Q: The target is exodeoxyribonuclease 10.

Target sequence: MPTLDDVRFVAIDFETADPKRDSACALGIVVVDRGEIVARDYRLIRPPRAKFNPFCVRVHGIHWSDVCDEPCFGDLWPELEVHFRGADFLVAHNAAFDKSVLHTCCRESGRTAPEQPFLCTVQLARKTWELASNKLPSVCAHLGIELNHHNAASDAEACALIAVNGLRLNPDFMSKVL

Starting minibinder sequence: SLRAVIARLSPEMRRAMEALLERVSGLPPQVRATIMFLYFRENRDEEESEAATDEVFDALEELHEEAVRQ

The two are predicted to dock like this:
Amino acid sequence: MPTLDDVRFVAIDFETADPKRDSACALGIVVVDRGEIVARDYRLIRPPRAKFNPFCVRVHGIHWSDVCDEPCFGDLWPELEVHFRGADFLVAHNAAFDKSVLHTCCRESGRTAPEQPFLCTVQLARKTWELASNKLPSVCAHLGIELNHHNAASDAEACALIAVNGLRLNPDFMSKVL
Amino acid sequence: SLRAVIARLSPEMRRAMEALLERVSGLPPQVRATIMFLYFRENRDEEESEAATDEVFDALEELHEEAVRQ
Repeated sequence: MPTLDDVRFVAIDFETADPKRDSACALGIVVVDRGEIVARDYRLIRPPRAKFNPFCVRVHGIHWSDVCDEPCFGDLWPELEVHFRGADFLVAHNAAFDKSVLHTCCRESGRTAPEQPFLCTVQLARKTWELASNKLPSVCAHLGIELNHHNAASDAEACALIAVNGLRLNPDFMSKVL
Repeated sequence: SLRAVIARLSPEMRRAMEALLERVSGLPPQVRATIMFLYFRENRDEEESEAATDEVFDALEELHEEAVRQ
């Protein structure tokens, strides 16, 4: 049975400009190898449409003016995909959403999405700690993790740390992913 | 439709989503679609299948697109 000492994973967090899953406007990446953070990356992304949904902006604070001169997802992907090489699984808080955004952005850009399975930190937290809420801020508060919530870099690092702490306490959870 | 997809979710998630849909019913369609999207993204029950999850996101995306087209 693999442990943290045997695996490499990539934690990600997307922010989106609107409800369409091709609208990524920020991506945070944290690479963990054998339980230690070995790389961090954060990119602003120009989404396909200039009109941002005001409620999404209220959540993450990113406007079109922040990203209009940034690369689109397809142009960034060759630089970003290197982080996923050799990873055994990916990590996100509410992973189905981030998986769908990743796959949609890759598909719409003519890029091949990473095929690794996702570990969801909401599921890990629910199986590891008896918290009233498994939302990202609540899990971070329980673990003493500093969080600037709705910042993709901060949220991705939080996901990485939750996965490390949770898999240390509940290593059997990894077999559900692998 | 969004209602049909919500009806297939687990009982707790269905109840929450139906209650939210009623609460936002008086808002413009784009606003409704966005609030439902943000809520589901943050509150989805992990026991929901990937297929059910994708159906909800597809329905919300369609509602958003229809609202923007108007």

A: All structures and binding outcomes here are computed predictions, not measurements.

Q: What happens in the first trial, with F57R and E65N in the binder's fourth helix?

A: The pair is predicted to impair binding severely. Originally, F57 packs against target R21 and F97, and E65 forms a salt bridge with target K20. The variant cannot be placed reliably. An arginine beside R21 may be repelled, but neither mutation is isolated. The start remains the running best.

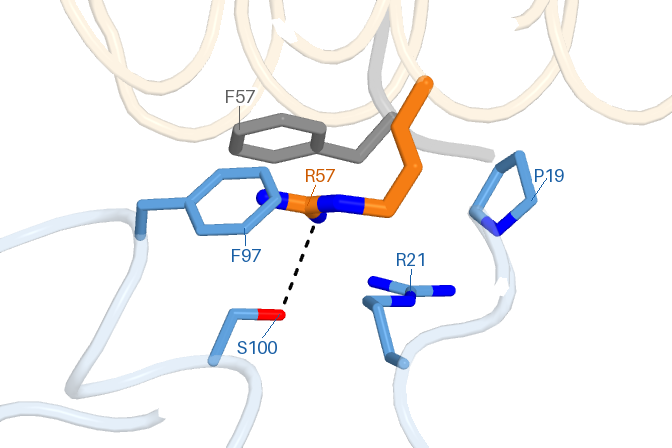
F57R near target P19, R21, F97 and S100, with the old side chain gray, the new one orange and target residues blue. Each close-up shows one of several predicted models, with close polar atoms joined by dashes; the text goes by what most predictions agree on, which may be fewer bonds.

Q: What about E61Q, in the same helix?

A: The predicted effect is negative, so it is dropped. Binder E61 touches target K20 and grips R21 through a salt bridge and a hydrogen bond to its backbone. No dependable binding arrangement emerges with glutamine, which is similar in shape but neutral, suggesting that the charge matters.

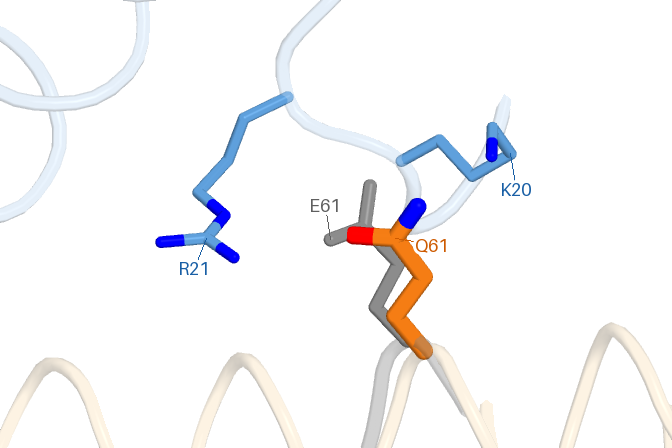
E61Q, laid onto the earlier design's pose, beside target K20 and R21.

Q: And R41G, in the binder's third helix?

A: It is expected to hurt binding, and R41 stays. The arginine lies against target F97, whereas the variant's placement is uncertain. Glycine has no side chain to cover that ring and may also loosen the helix.

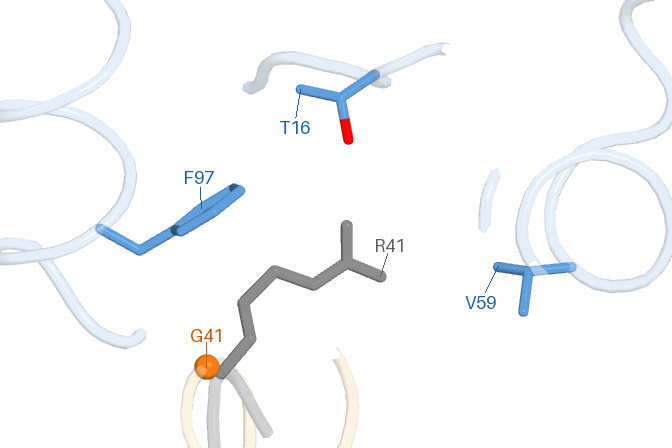
R41G with target T16, V59 and F97.

Q: How does I35V in that helix fare together with E46P in the following loop?

A: This pair is predicted to improve binding greatly, and both mutations enter the running best. Neither I35 nor V35 contacts the target consistently here. E46 rests against target C120 and Q123, while P46 meets V122, Q123 and R126, with a backbone hydrogen bond to Q123. Binder R44 and E47 gain hydrogen bonds to target N94 and Q123, respectively, as E42 loses its backbone bond to N94. Proline may hold the loop in a fitting shape, though the two mutations' contributions cannot be separated.

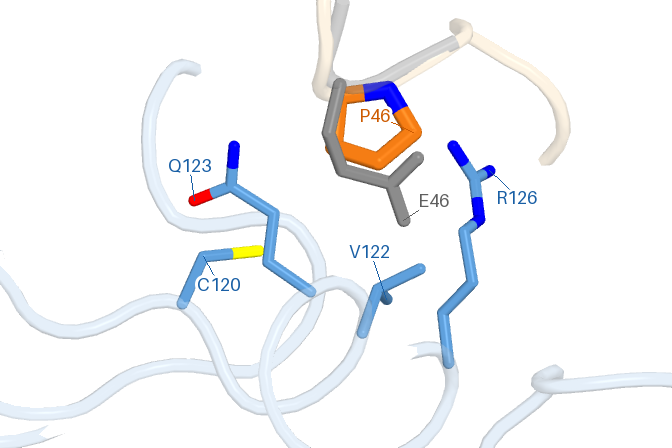
E46P with target C120, V122, Q123 and R126.

Q: What does N43Q do at the end of the third helix?

A: It is predicted to impair binding and is discarded. N43 hydrogen-bonds to target K135, but glutamine only grazes that lysine, and binder E42 loses its packing there too. The extra methylene probably puts the amide out of position.

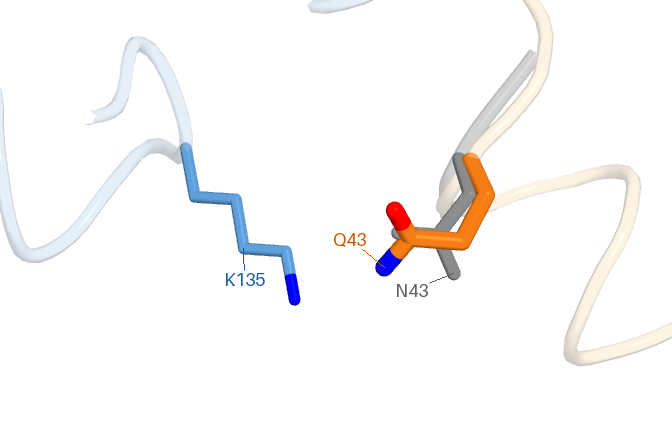
N43Q beside target K135.

Q: What about H64Y, in the fourth helix?

A: The predicted effect is positive, and Y64 joins the running best. Histidine contacts target P19 and K20; tyrosine lies against D18 and P19, and binder T34 now reaches P19 too. The larger ring may cover this proline-bearing loop better.

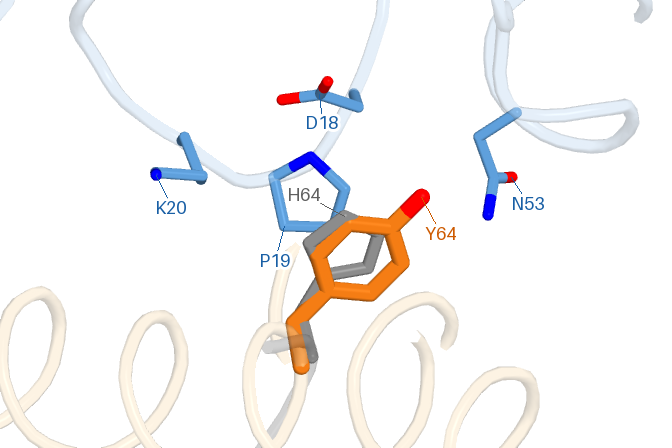
H64Y with target D18, P19, K20 and N53.

Q: And E65D, next door?

A: Predicted binding is about the same, so E65 stays. Both acids pack against target K20 and form a salt bridge with it, and binder Y64 gains a K20 contact. The flexible lysine seems to accommodate either length.

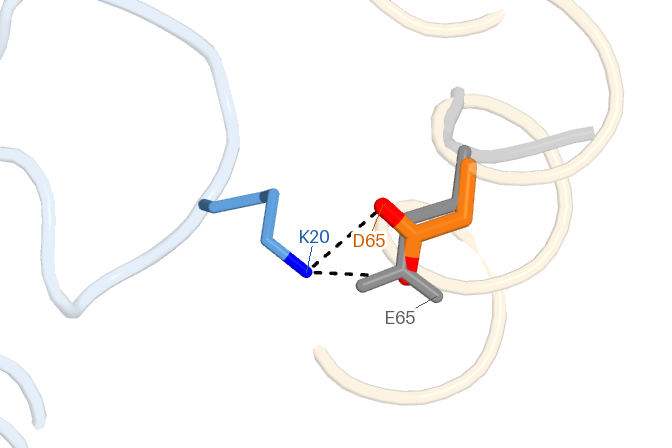
E65D beside target K20.

Q: What comes of S49P, in the loop before the fourth helix?

A: It is expected to make little difference and is not kept. Neither serine nor proline makes a lasting target contact here, so any stiffening apparently offers the interface little.

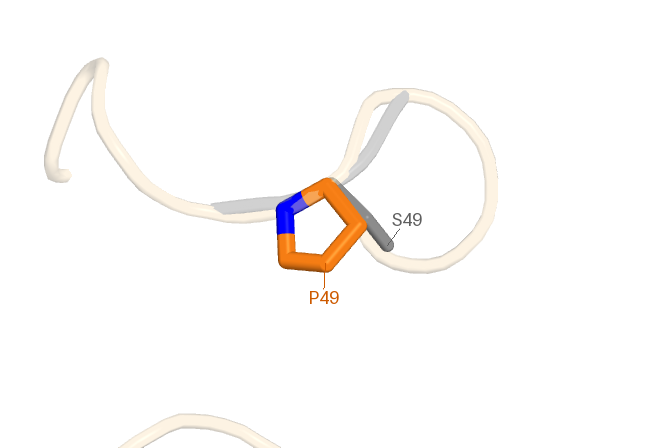
S49P, with no target residue close enough to draw.

Q: How does F57L fare in the fourth helix?

A: The predicted effect is neutral, and F57 stays. Leucine preserves the packing against target R21 but loses that against F97. A smaller hydrophobic side chain appears sufficient, even without an aromatic ring.

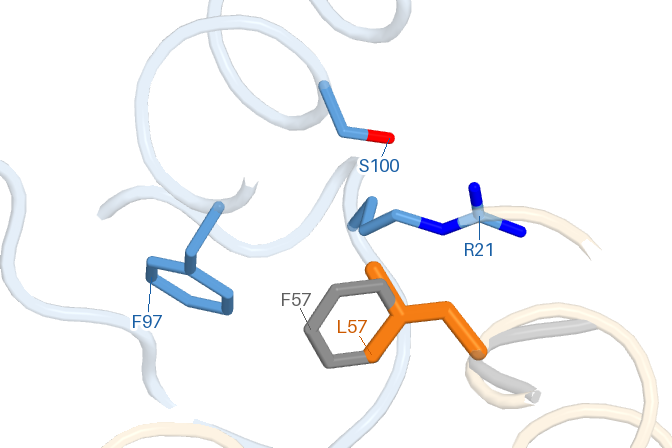
F57L with target R21, F97 and S100.

Q: What about R41E, back in the third helix?

A: This mutation is expected to hurt binding and is dropped. Both residues pack against target F97 and make a backbone hydrogen bond to N94, so the contacts do not explain it. Taken with R41G, it suggests that arginine's length or positive charge matters.

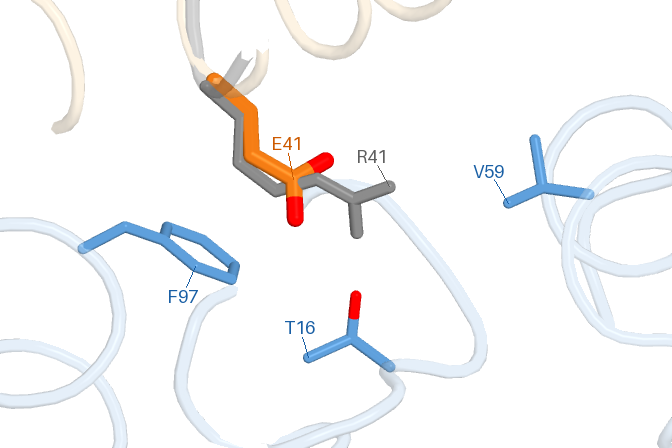
R41E with target T16, V59 and F97.

Q: And a trial combining E42D, in the third helix, with E65D?

A: Predicted binding hardly changes, so neither is adopted. E42 leans on target K135, while the shorter D42 only brushes K135 and N94, and binder R44 loses a hydrogen bond to N94. D65 keeps the salt bridge to target K20, which Y64 again touches. The lost contacts may be minor or offset.

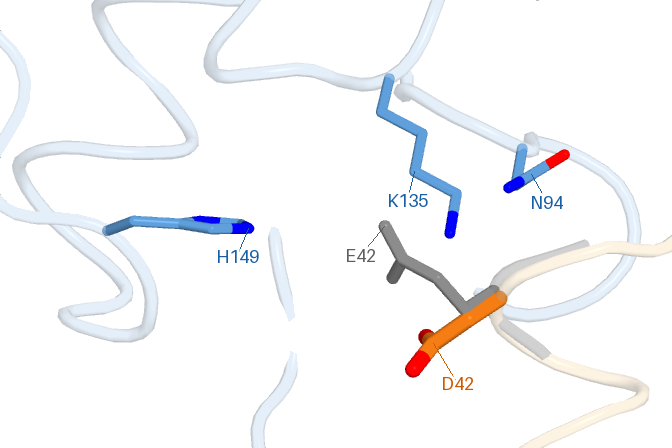
E42D with target N94, K135 and H149.

Q: What does F37I do in the third helix?

A: It is expected neither to help nor to hurt, and F37 remains. Isoleucine keeps the contact with target P19 but loses F97. Binder T34 loses packing on target N53, and L38 on F55 and V59. In exchange, binder R41 hydrogen-bonds to target T16, while Y64 bonds to N53 and touches K20. These shifts plausibly cancel.

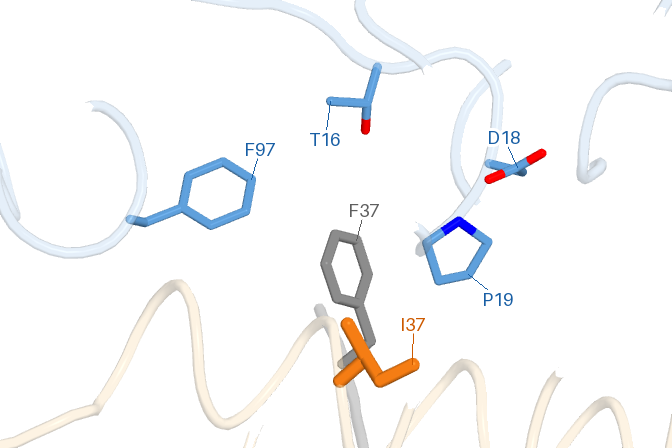
F37I with target T16, D18, P19 and F97.

Q: How about D45W, in the loop after that helix?

A: The predicted effect is negative, so D45 stays. Its salt bridge with target R126 gives way to a glancing tryptophan contact, and binder P46 stops packing against R126. Binder E47 picks up a salt bridge to that arginine, apparently without making up the loss.

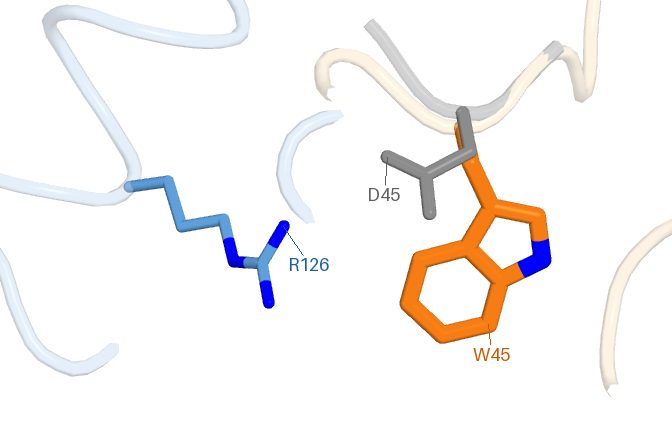
D45W beside target R126.

Q: And V31D, early in the third helix?

A: It is predicted to improve binding and enters the running best. Like valine, aspartate packs against target F55, but it also hydrogen-bonds to N53. Binder L27 and V35 gain contacts with F55 as T34 loses its own, and L38 reaches target C56. A polar anchor may settle the neighboring hydrophobic residues onto this patch.

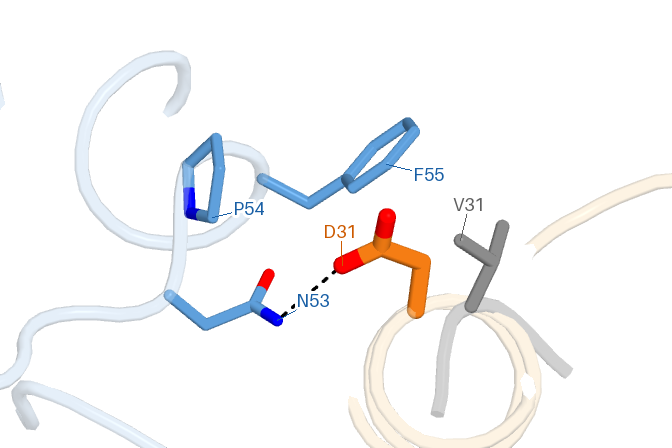
V31D with target N53, P54 and F55.

Q: What happens with E42F, farther along that helix?

A: Predicted binding stays level, and E42 is retained. Phenylalanine trades target K135 for V59 and H150, while binder R41 gains a hydrogen bond to the backbone of target F14. One set of contacts seems about as useful as the other.

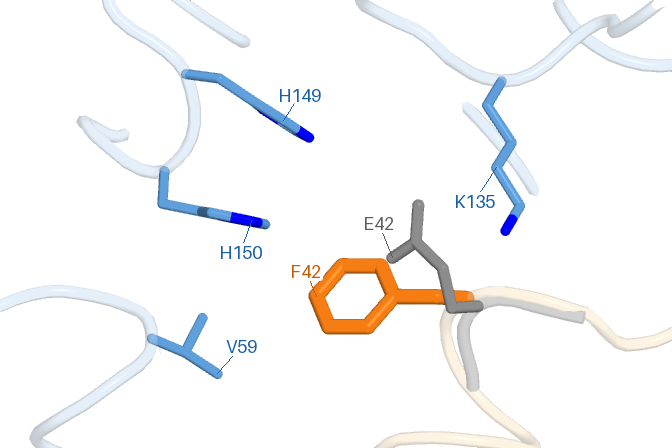
E42F with target V59, K135, H149 and H150.

Q: What about D54S, in the fourth helix?

A: The predicted effect is negligible, leaving the running best unchanged. Serine gives up the salt bridge to target R21, and binder R44 and E50 lose packing on target N94 and K99, respectively. Binder D58 and E61 also pair with R21, which may make D54 dispensable.

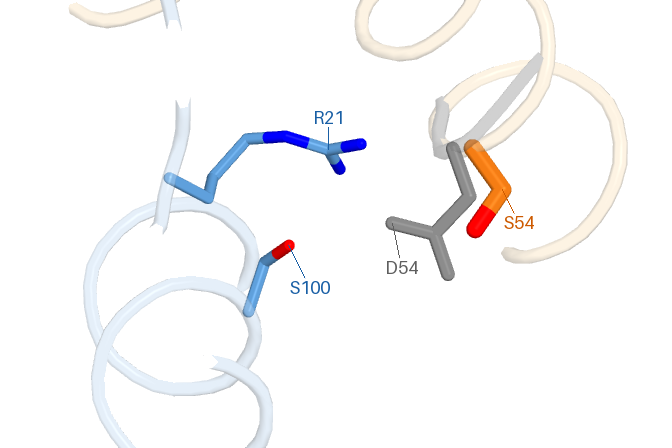
D54S with target R21 and S100.

Q: And E61R, in the same helix?

A: It is predicted to impair binding and is rejected. Arginine still touches target K20, as Y64 now does, but the salt bridge and hydrogen bond to target R21 are replaced by neighboring positive charges. As with E61Q, this points to a need for an acid.

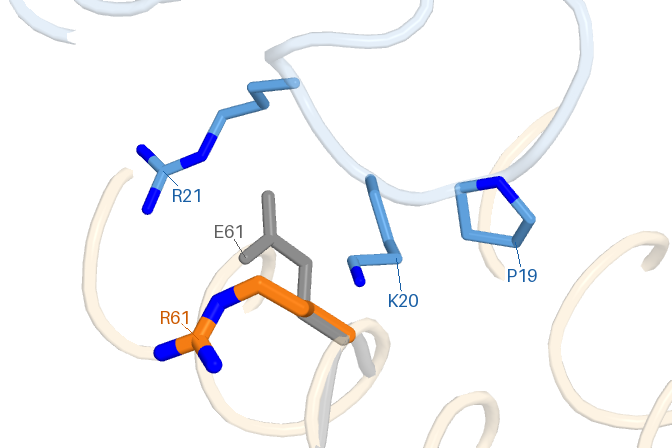
E61R with target P19, K20 and R21.

Q: How does E47D fare in the binder's loop?

A: Binding is expected to stay much the same, so E47 remains. Aspartate keeps the hydrogen bond to target Q123 and adds a salt bridge to R126. That may add little because binder D45 already pairs with this arginine.

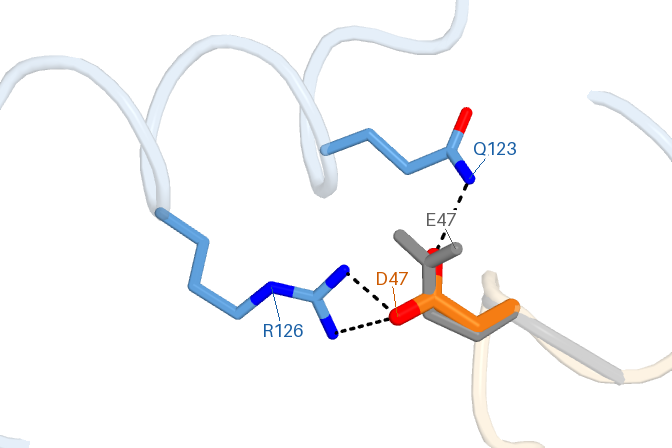
E47D with target Q123 and R126.

Q: Which design is best overall?

A: The one carrying V31D, I35V, E46P and H64Y, which together are predicted to improve binding greatly over the start.

Final sequence: SLRAVIARLSPEMRRAMEALLERVSGLPPQDRATVMFLYFRENRDPEESEAATDEVFDALEELYEEAVRQ

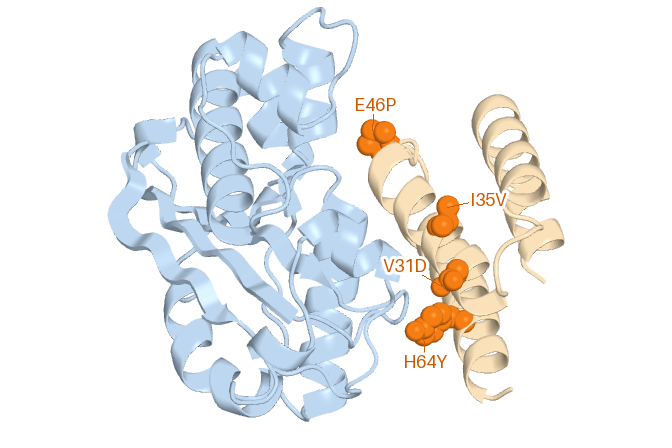
The final complex, with the target pale blue, the binder pale orange and side chains that differ from the start as orange spheres.

Q: What does this target want from a binder?

A: The predictions favor acids facing target K20 and R21, most clearly binder E61, accompanied by D58 and either acid at 65. Nearby, they favor tyrosine at 64 against target D18 and P19, and accept phenylalanine or leucine at 57.

Around target F55, the preferred design places hydrophobic L27, V35 and L38, with D31 and T34 hydrogen-bonding to target N53. Binder R41 covers target F97, N43 bonds to K135, and D45 pairs with R126. Proline at 46 appears to suit the target helix around Q123, although it is only tested alongside I35V.

The changes to avoid are neutralizing or reversing the charge at binder position 61, glycine or glutamate at 41, a longer amide at 43, tryptophan at 45, and F57R combined with E65N. Binder positions 37, 42, 47, 49 and 54 tolerate the mutations tried, without a predicted gain.